# Shaping a minibinder against the phosphatase KdsC

The binder covered an exposed strand edge on KdsC, a bacterial 3-deoxy-D-manno-octulosonate 8-phosphate phosphatase, along with a neighboring strand, a positively charged helix and nearby loops. All structures and binding outcomes described here were computed, and none was measured in the laboratory.

Target sequence: MLPKLVITDIDGVWTDGGMYYSAEGDIMKRFSVKDGWGVIFLRELGIPVAIMTGENSQLVQKRADKLKISRCYLHVGDKLTKAKEVCEEMGITLADVAFIGDDLNDIHLLRAVGFSASPCNTPDYVKREVNYVTAAHGGFGAFREFVEKILADNSMLETVLQKFM

Starting binder, 90 residues: GYLMILEVDHPNARFLPKAISFKGNVLTIDLGVEADEAVKIDLKKDDKVKVTATVIDKETDKDVEVTLKIVAVTRDGDIITPRFEGTLKN

Predicted complex (target, then binder):
Amino acid sequence: MLPKLVITDIDGVWTDGGMYYSAEGDIMKRFSVKDGWGVIFLRELGIPVAIMTGENSQLVQKRADKLKISRCYLHVGDKLTKAKEVCEEMGITLADVAFIGDDLNDIHLLRAVGFSASPCNTPDYVKREVNYVTAAHGGFGAFREFVEKILADNSMLETVLQKFM
Amino acid sequence: GYLMILEVDHPNARFLPKAISFKGNVLTIDLGVEADEAVKIDLKKDDKVKVTATVIDKETDKDVEVTLKIVAVTRDGDIITPRFEGTLKN
């Protein structure tokens, strides 16, 4: 069954987890173009995306805006609690949620959602808790792969691809 | 100061930023391959490399126009470090 909400972490999922500073102290994030397509595919099916990160990042907000993601939650200390709040607002349950995360702060949500994933380059003790481990590394297409897995498992991948071919 | 979103894709190699510098209006980015994934490529001839930067003025939250071009490639055995430069247009 297709999820009614896809939740994603950013650092370690849309990125490789690297933090980058210039000589002037500014922050940079490196994203894969591939993961933007994951967002586009979900939008085609009317499936909302929510970003949940513990970091307060102007760059994450800018990326969300570029990809037209309205649910961008920064400064999230407890992702499970936040996800329950979002589910209540939407009239859904955690069984209707798919989530990709990469570390210990994601574990309670990874265990609670209907479909969970982590990138292959995450700790083994996180990977053991998820339904799917992506072949792609975080920052190198893991989010897109996660989305394509959801669509393929529900026989929707070819349908969505036809709209862009 | 500046914030930057860097988008990098290549079908066969995982390039990561190794050094970033803003000097005046010149942005310089050195990309590199992870040590255990050394790849011999010629980025000037490889049309599958995609590198773009979105630069944001941190104080105004406005995008700053920049177009990156490759200006040098450093090689140390099989390890390749291309350098990209662009001029910020405020």

The binder's first strand paired, backbone to backbone, with target Ile27, Lys29 and Phe31. Its side chains reached target Met28 on one side and the helix carrying Arg63 and Lys66 on the other. Each round edited the reference, meaning the best design so far, and was judged against it.

## Round 1: Asp61Phe

Binder Asp61, on the fifth strand, hydrogen-bonded to target Gln58 and formed a salt bridge with Lys62. With phenylalanine there, predicted binding was essentially unchanged, and the edit was not kept. The ring lay against the same target residues, so nonpolar contact with their long side chains may have offset the lost polar bonds.

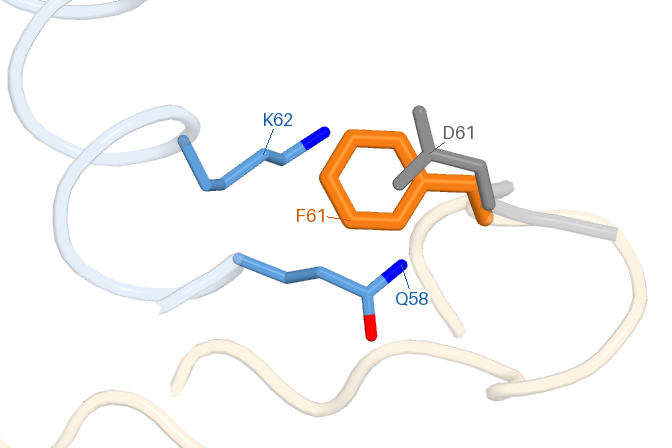
Asp61Phe beside target Gln58 and Lys62, with the old side chain in gray, the new one in orange and target residues in blue. Dashes in these pictures mark polar contacts in a single prediction; the text counts only contacts that most of the models share.

## Round 2: Phe15Asn

Binder Phe15, in a loop, bonded to target Arg30 through its backbone. The variant was predicted to bind about as well as the reference, which stayed in place. Asparagine kept that hydrogen bond and added another to Arg30. Such bonds compete with water, which may explain why the extra one brought no clear benefit.

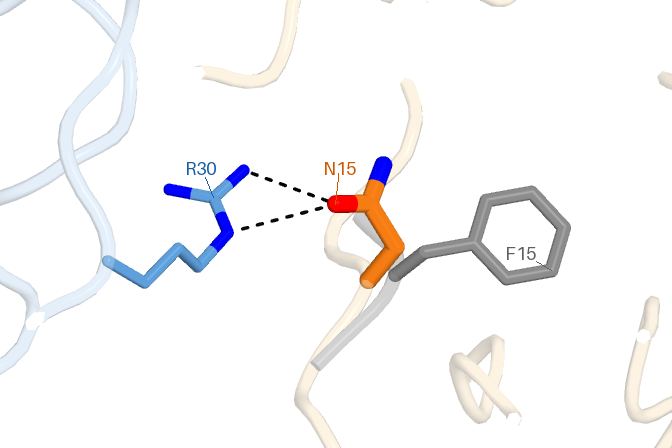
Phe15Asn with target Arg30.

## Round 3: Ile20Val + Phe22Glu

On the binder's second strand, Ile20 touched target Met28, while Phe22 had no lasting contact with the target. Predicted binding stayed about level, and neither edit was retained. The smaller valine still reached Met28 and the glutamate found no partner, leaving the interface much as before.

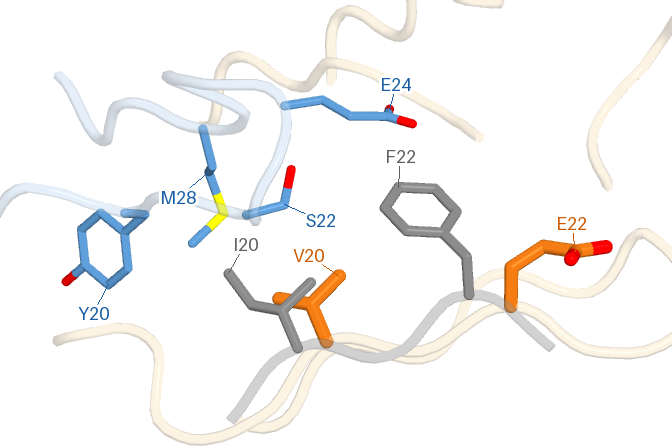
Ile20Val + Phe22Glu near target Tyr20, Ser22, Glu24 and Met28.

## Round 4: Gly1Tyr + Arg14Phe

Binder Gly1 only grazed target Asp26, whereas the loop residue Arg14 rested against target His137 and Phe140. Together the edits reduced predicted binding and were dropped. Tyr1 met target Glu24, and Phe14 kept Phe140 but lost His137. That loss is a plausible cause, although the effects of the two edits could not be separated.

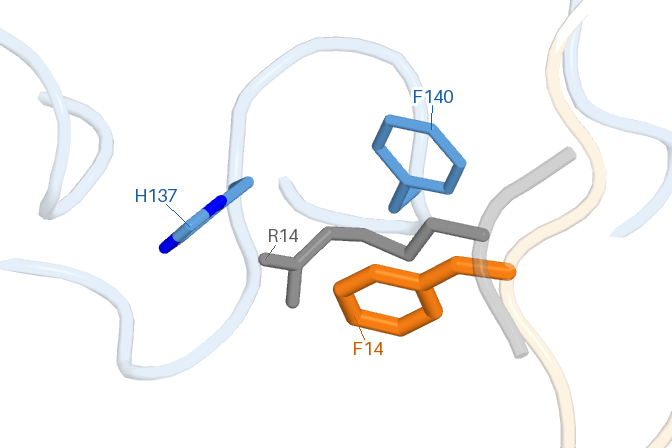
Arg14Phe with target His137 and Phe140.

## Round 5: Pro17Ile

Binder Pro17, on the second strand, sat against target Tyr20, Met28 and Arg30. The edit made little difference to predicted binding, so proline stayed. Isoleucine kept Tyr20 and Arg30 but missed Met28, and binder Leu16 parted from target Phe140. A new hydrogen bond from binder Asp9 to the backbone of target Val33 may have compensated.

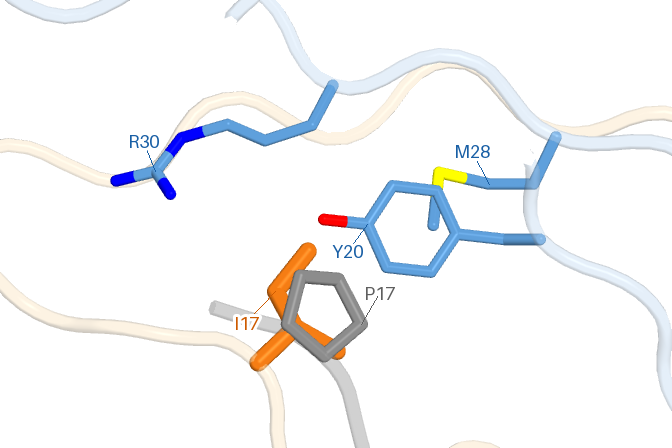
Pro17Ile among target Tyr20, Met28 and Arg30.

## Round 6: Met4Ile

Binder Met4 belonged to the paired strand, its backbone bonded to target Ile27 and Lys29 and its side chain against Met28. The isoleucine variant was predicted to bind better and became the reference. Its contacts were the same, so they did not explain the gain. Isoleucine branches close to the backbone and favors extended conformations, so it may have steadied the strand.

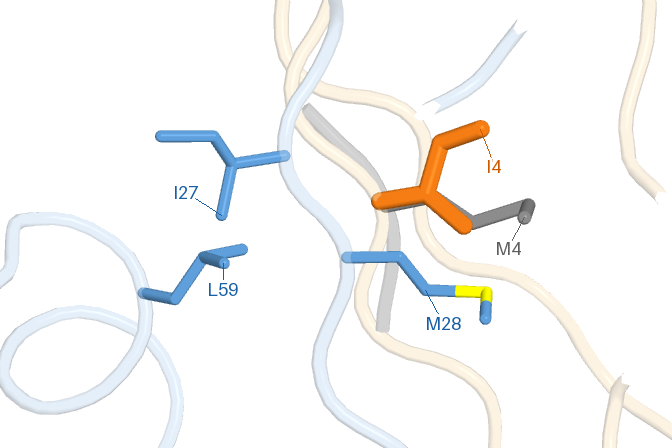
Met4Ile near target Ile27, Met28 and Leu59.

## Round 7: Leu6Phe

Further along that strand, binder Leu6 touched target Met28 and paired with Lys29 and Phe31. Predicted binding was reduced by the edit, and leucine was retained. The ring reached target Arg30 as well as Met28, and nearby residues gained contacts, but binder Val8 lost its backbone pairing with target Phe31. The added bulk may have distorted the junction between the strands.

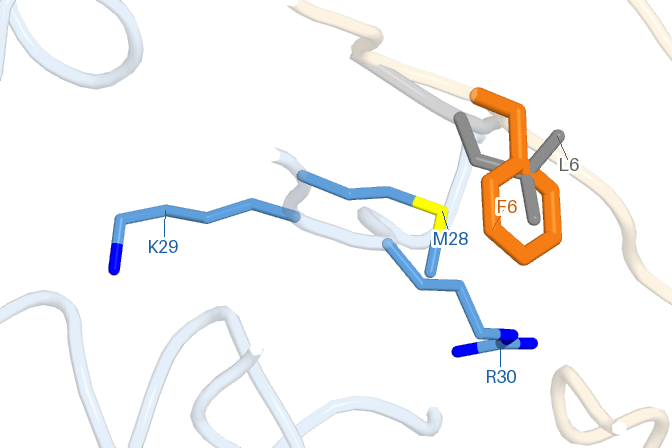
Leu6Phe alongside target Met28, Lys29 and Arg30.

## Round 8: Ile20Phe

In the current reference, binder Ile20 leaned on target Ser22. With phenylalanine, the design was predicted to bind far better, and it became the reference, carrying both Ile4 and Phe20.

The ring spread across target Tyr20, Tyr21, Ser22, Asp26 and Met28. Binder Tyr2 also gained backbone pairing with target Ile27, Phe22 reached Asp26, and binder Lys58 bonded to the backbone of target Gly25. A broad aromatic face probably filled a space that isoleucine and valine were too small to cover.

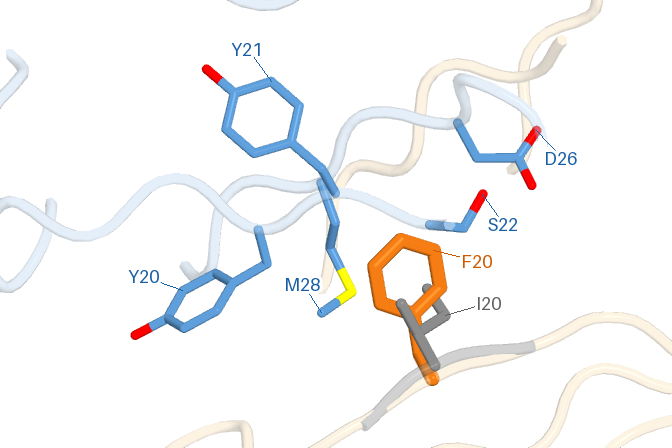
Ile20Phe with target Tyr20, Tyr21, Ser22, Asp26 and Met28.

## Round 9: Phe22Leu

Binder Phe22 now lay against target Asp26. Leucine left predicted binding roughly unchanged and was not adopted. It only brushed Asp26, while binder Lys23 gained a salt bridge to target Glu24 and Lys58 lost its bond to Gly25. A smaller hydrophobic side chain apparently sufficed here.

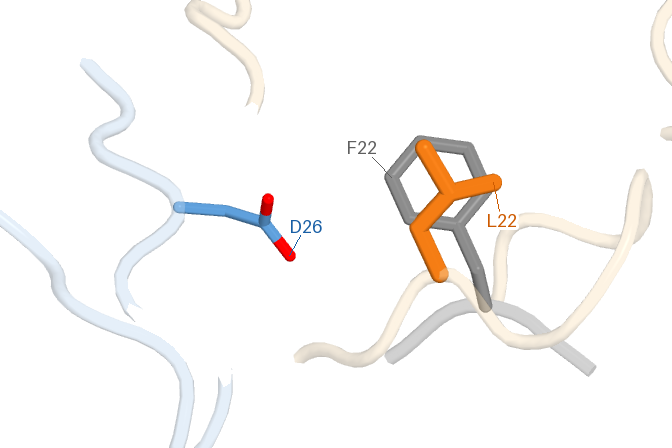
Phe22Leu beside target Asp26.

## Round 10: Tyr2Leu

Near the start of the first strand, binder Tyr2 rested on target Asp26 and made backbone hydrogen bonds with Asp26 and Ile27. This variant was predicted to bind worse and was set aside. Leucine lost those interactions, keeping only a faint touch on Ile27. The tyrosine side chain may have held this end of the strand where its backbone could bond.

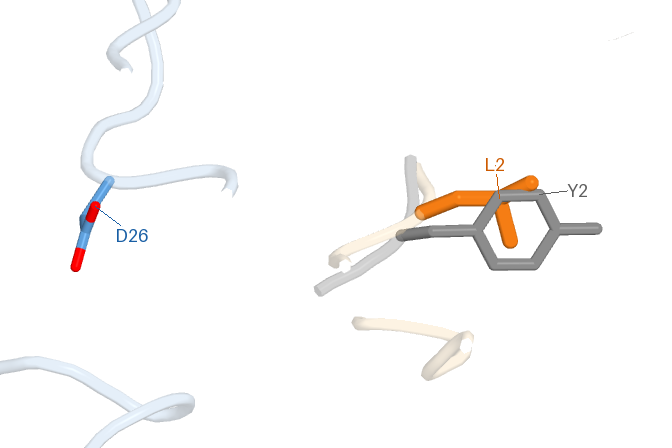
Tyr2Leu next to target Asp26.

## Round 11: Ile5Leu

Binder Ile5 faced target Phe31 and the helix residues Leu59, Lys62 and Arg63. Swapping it for its isomer left predicted binding about the same, so the reference stood. Leucine lost Leu59 but kept the others, and binder Val8 gained backbone pairing with target Val33. This patch seemed to accept either hydrophobic shape.

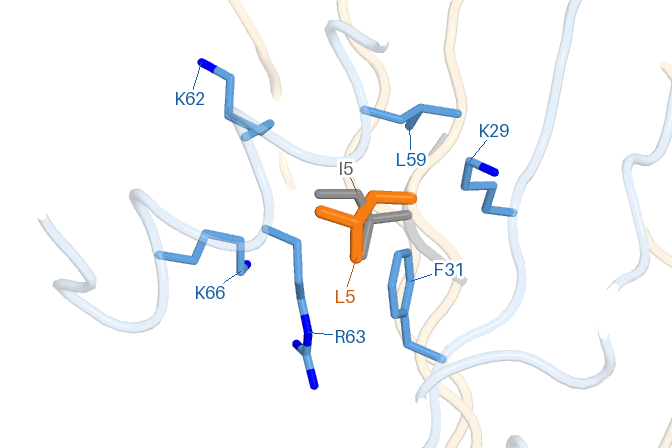
Ile5Leu near target Phe31, Leu59, Lys62 and Arg63.

## Round 12: Leu6Val

Besides its backbone pairing, binder Leu6 now touched both target Met28 and Arg30. Shortening it reduced predicted binding, and the edit was discarded. Valine preserved the pairing and Met28 but fell short of Arg30, and binder Thr54 lost a hydrogen bond to target Lys66. Together with round 7, this suggested a narrow size preference, with valine too short and phenylalanine too bulky.

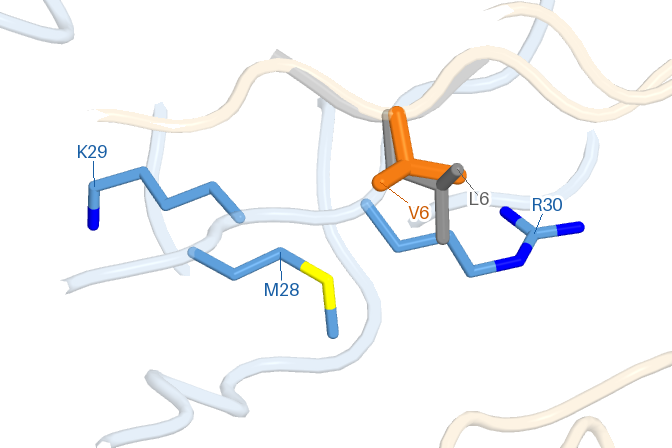
Leu6Val alongside target Met28, Lys29 and Arg30.

## Round 13: Tyr2Arg + Ile56Trp

Binder Tyr2 engaged target Asp26 and Ile27, while Ile56, on the fourth strand, touched target Lys62. Predicted binding was effectively unchanged, and neither edit went forward.

Unlike leucine, arginine preserved the contacts of position 2, adding a salt bridge to Asp26. Tryptophan covered target Gln58 and Lys62, but binder Asp61 lost its salt bridge to Lys62. Arginine may therefore be a workable substitute for tyrosine, though opposing effects of the two edits could have canceled.

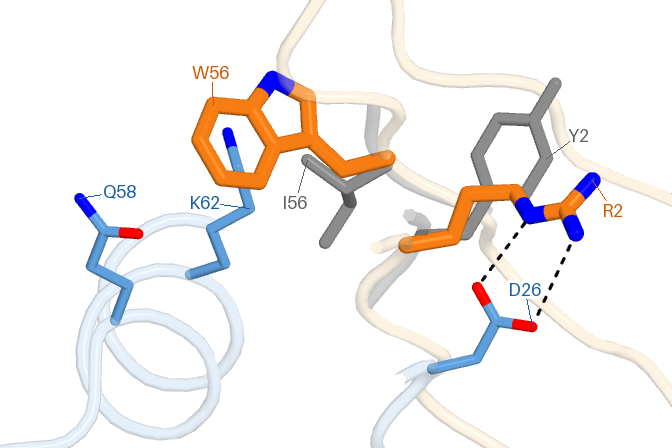
Tyr2Arg + Ile56Trp with target Asp26, Gln58 and Lys62.

## Round 14: Phe22Gln

Binder Phe22 still had target Asp26 as its partner. The glutamine variant was predicted to bind far worse, so phenylalanine remained. Gln22 made no persistent target contact, and binder Thr54 and Lys58 lost their hydrogen bonds to target Lys66 and Gly25, respectively.

Because leucine had been tolerated with little target contact, hydrophobic character here may have supported the binder's own structure. Glutamate had passed without clear harm in round 3, but alongside Val20, so this need may have arisen only with Phe20.

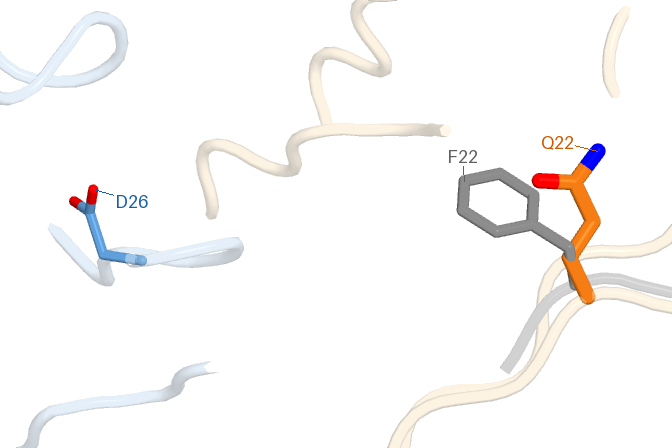
Phe22Gln beside target Asp26.

## Round 15: Ile4Phe + Arg14Lys

Binder Ile4 paired with the target strand and touched Met28, while Arg14 lay against target His137 and Phe140 and hydrogen-bonded to the histidine. Predicted binding was sharply reduced, and both edits were dropped.

Phe4 kept the contacts of isoleucine, but Lys14 lost His137. Binder Tyr2, Leu6 and Leu16 also lost their packing against target Asp26, Arg30 and Asp16, respectively. The ring may have crowded the strand, or lysine may have been a poor substitute for arginine's flat guanidinium group. Neither edit was tested alone.

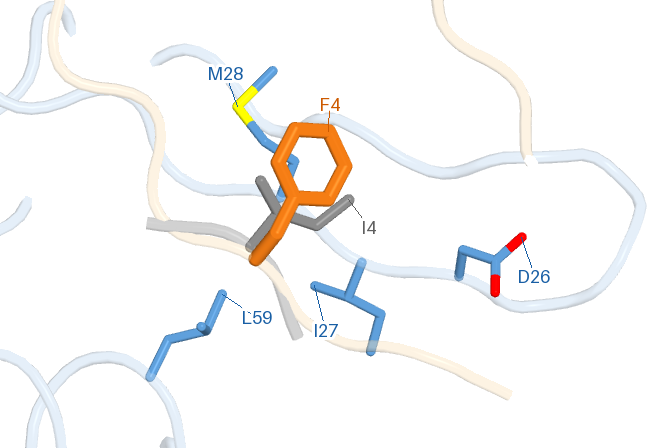
Ile4Phe near target Asp26, Ile27, Met28 and Leu59.

## Round 16: His10Glu + Asp36Lys

Both positions lay in binder loops, where His10 bonded through its backbone to target Lys34 and Asp36 had no regular target partner. Predicted binding improved, making this variant the reference.

Glu10 kept the backbone bond, formed a salt bridge with target Arg30 and touched Phe140, while binder Val8 gained pairing with target Val33. Lys36 did not engage the target. The new charge pair is the likelier explanation, but an indirect contribution from Lys36 could not be excluded.

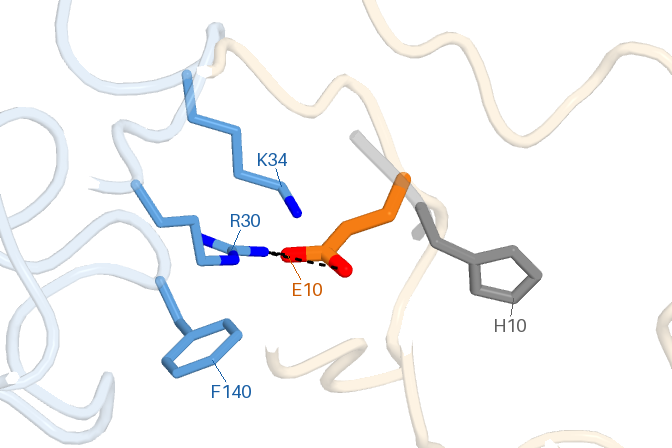
His10Glu with target Arg30, Lys34 and Phe140.

## The resulting design

The best design combined Met4Ile + His10Glu + Ile20Phe + Asp36Lys and was predicted to bind far better than the starting binder, with a confidently modeled interface.

Final sequence: GYLIILEVDEPNARFLPKAFSFKGNVLTIDLGVEAKEAVKIDLKKDDKVKVTATVIDKETDKDVEVTLKIVAVTRDGDIITPRFEGTLKN

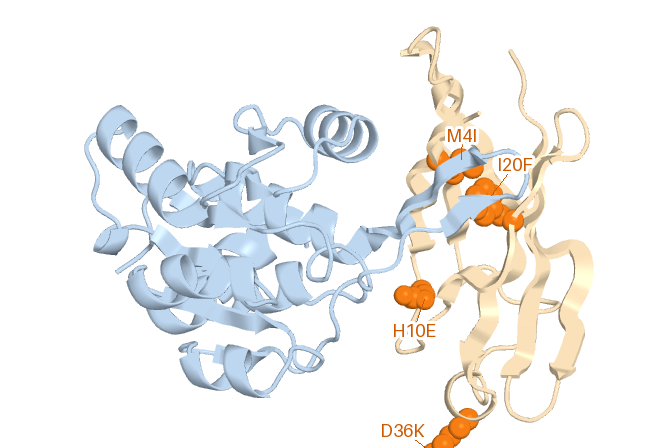
The whole final complex, with the target in pale blue, the binder in pale orange and side chains that differ from the start as orange spheres.

## What this target wants from a binder

The predictions favored a binder strand, spanning positions 2 to 8, paired with the target edge from Ile27 to Val33. Along it they preferred isoleucine at 4 and leucine at 6, and accepted either at 5. Position 2 suited tyrosine, or possibly arginine, against target Asp26.

The largest predicted gain came from phenylalanine at binder position 20, covering the patch around target Tyr20 and Met28, with a hydrophobic residue at 22 as its apparent support. The best model also placed binder Arg14 against target His137 and Phe140, and met the target's positive charges with acids: Glu10 for Arg30, and Glu7, Asp61, Asp63 and Glu65 for the helix.

The predictions argued against leucine at 2, valine or phenylalanine at 6, and glutamine at 22 alongside Phe20. Replacing Arg14 or placing a ring at 4 also looked unfavorable, though only in combined edits. Extra contacts alone often left predicted binding no better, so each is best weighed against what it displaces.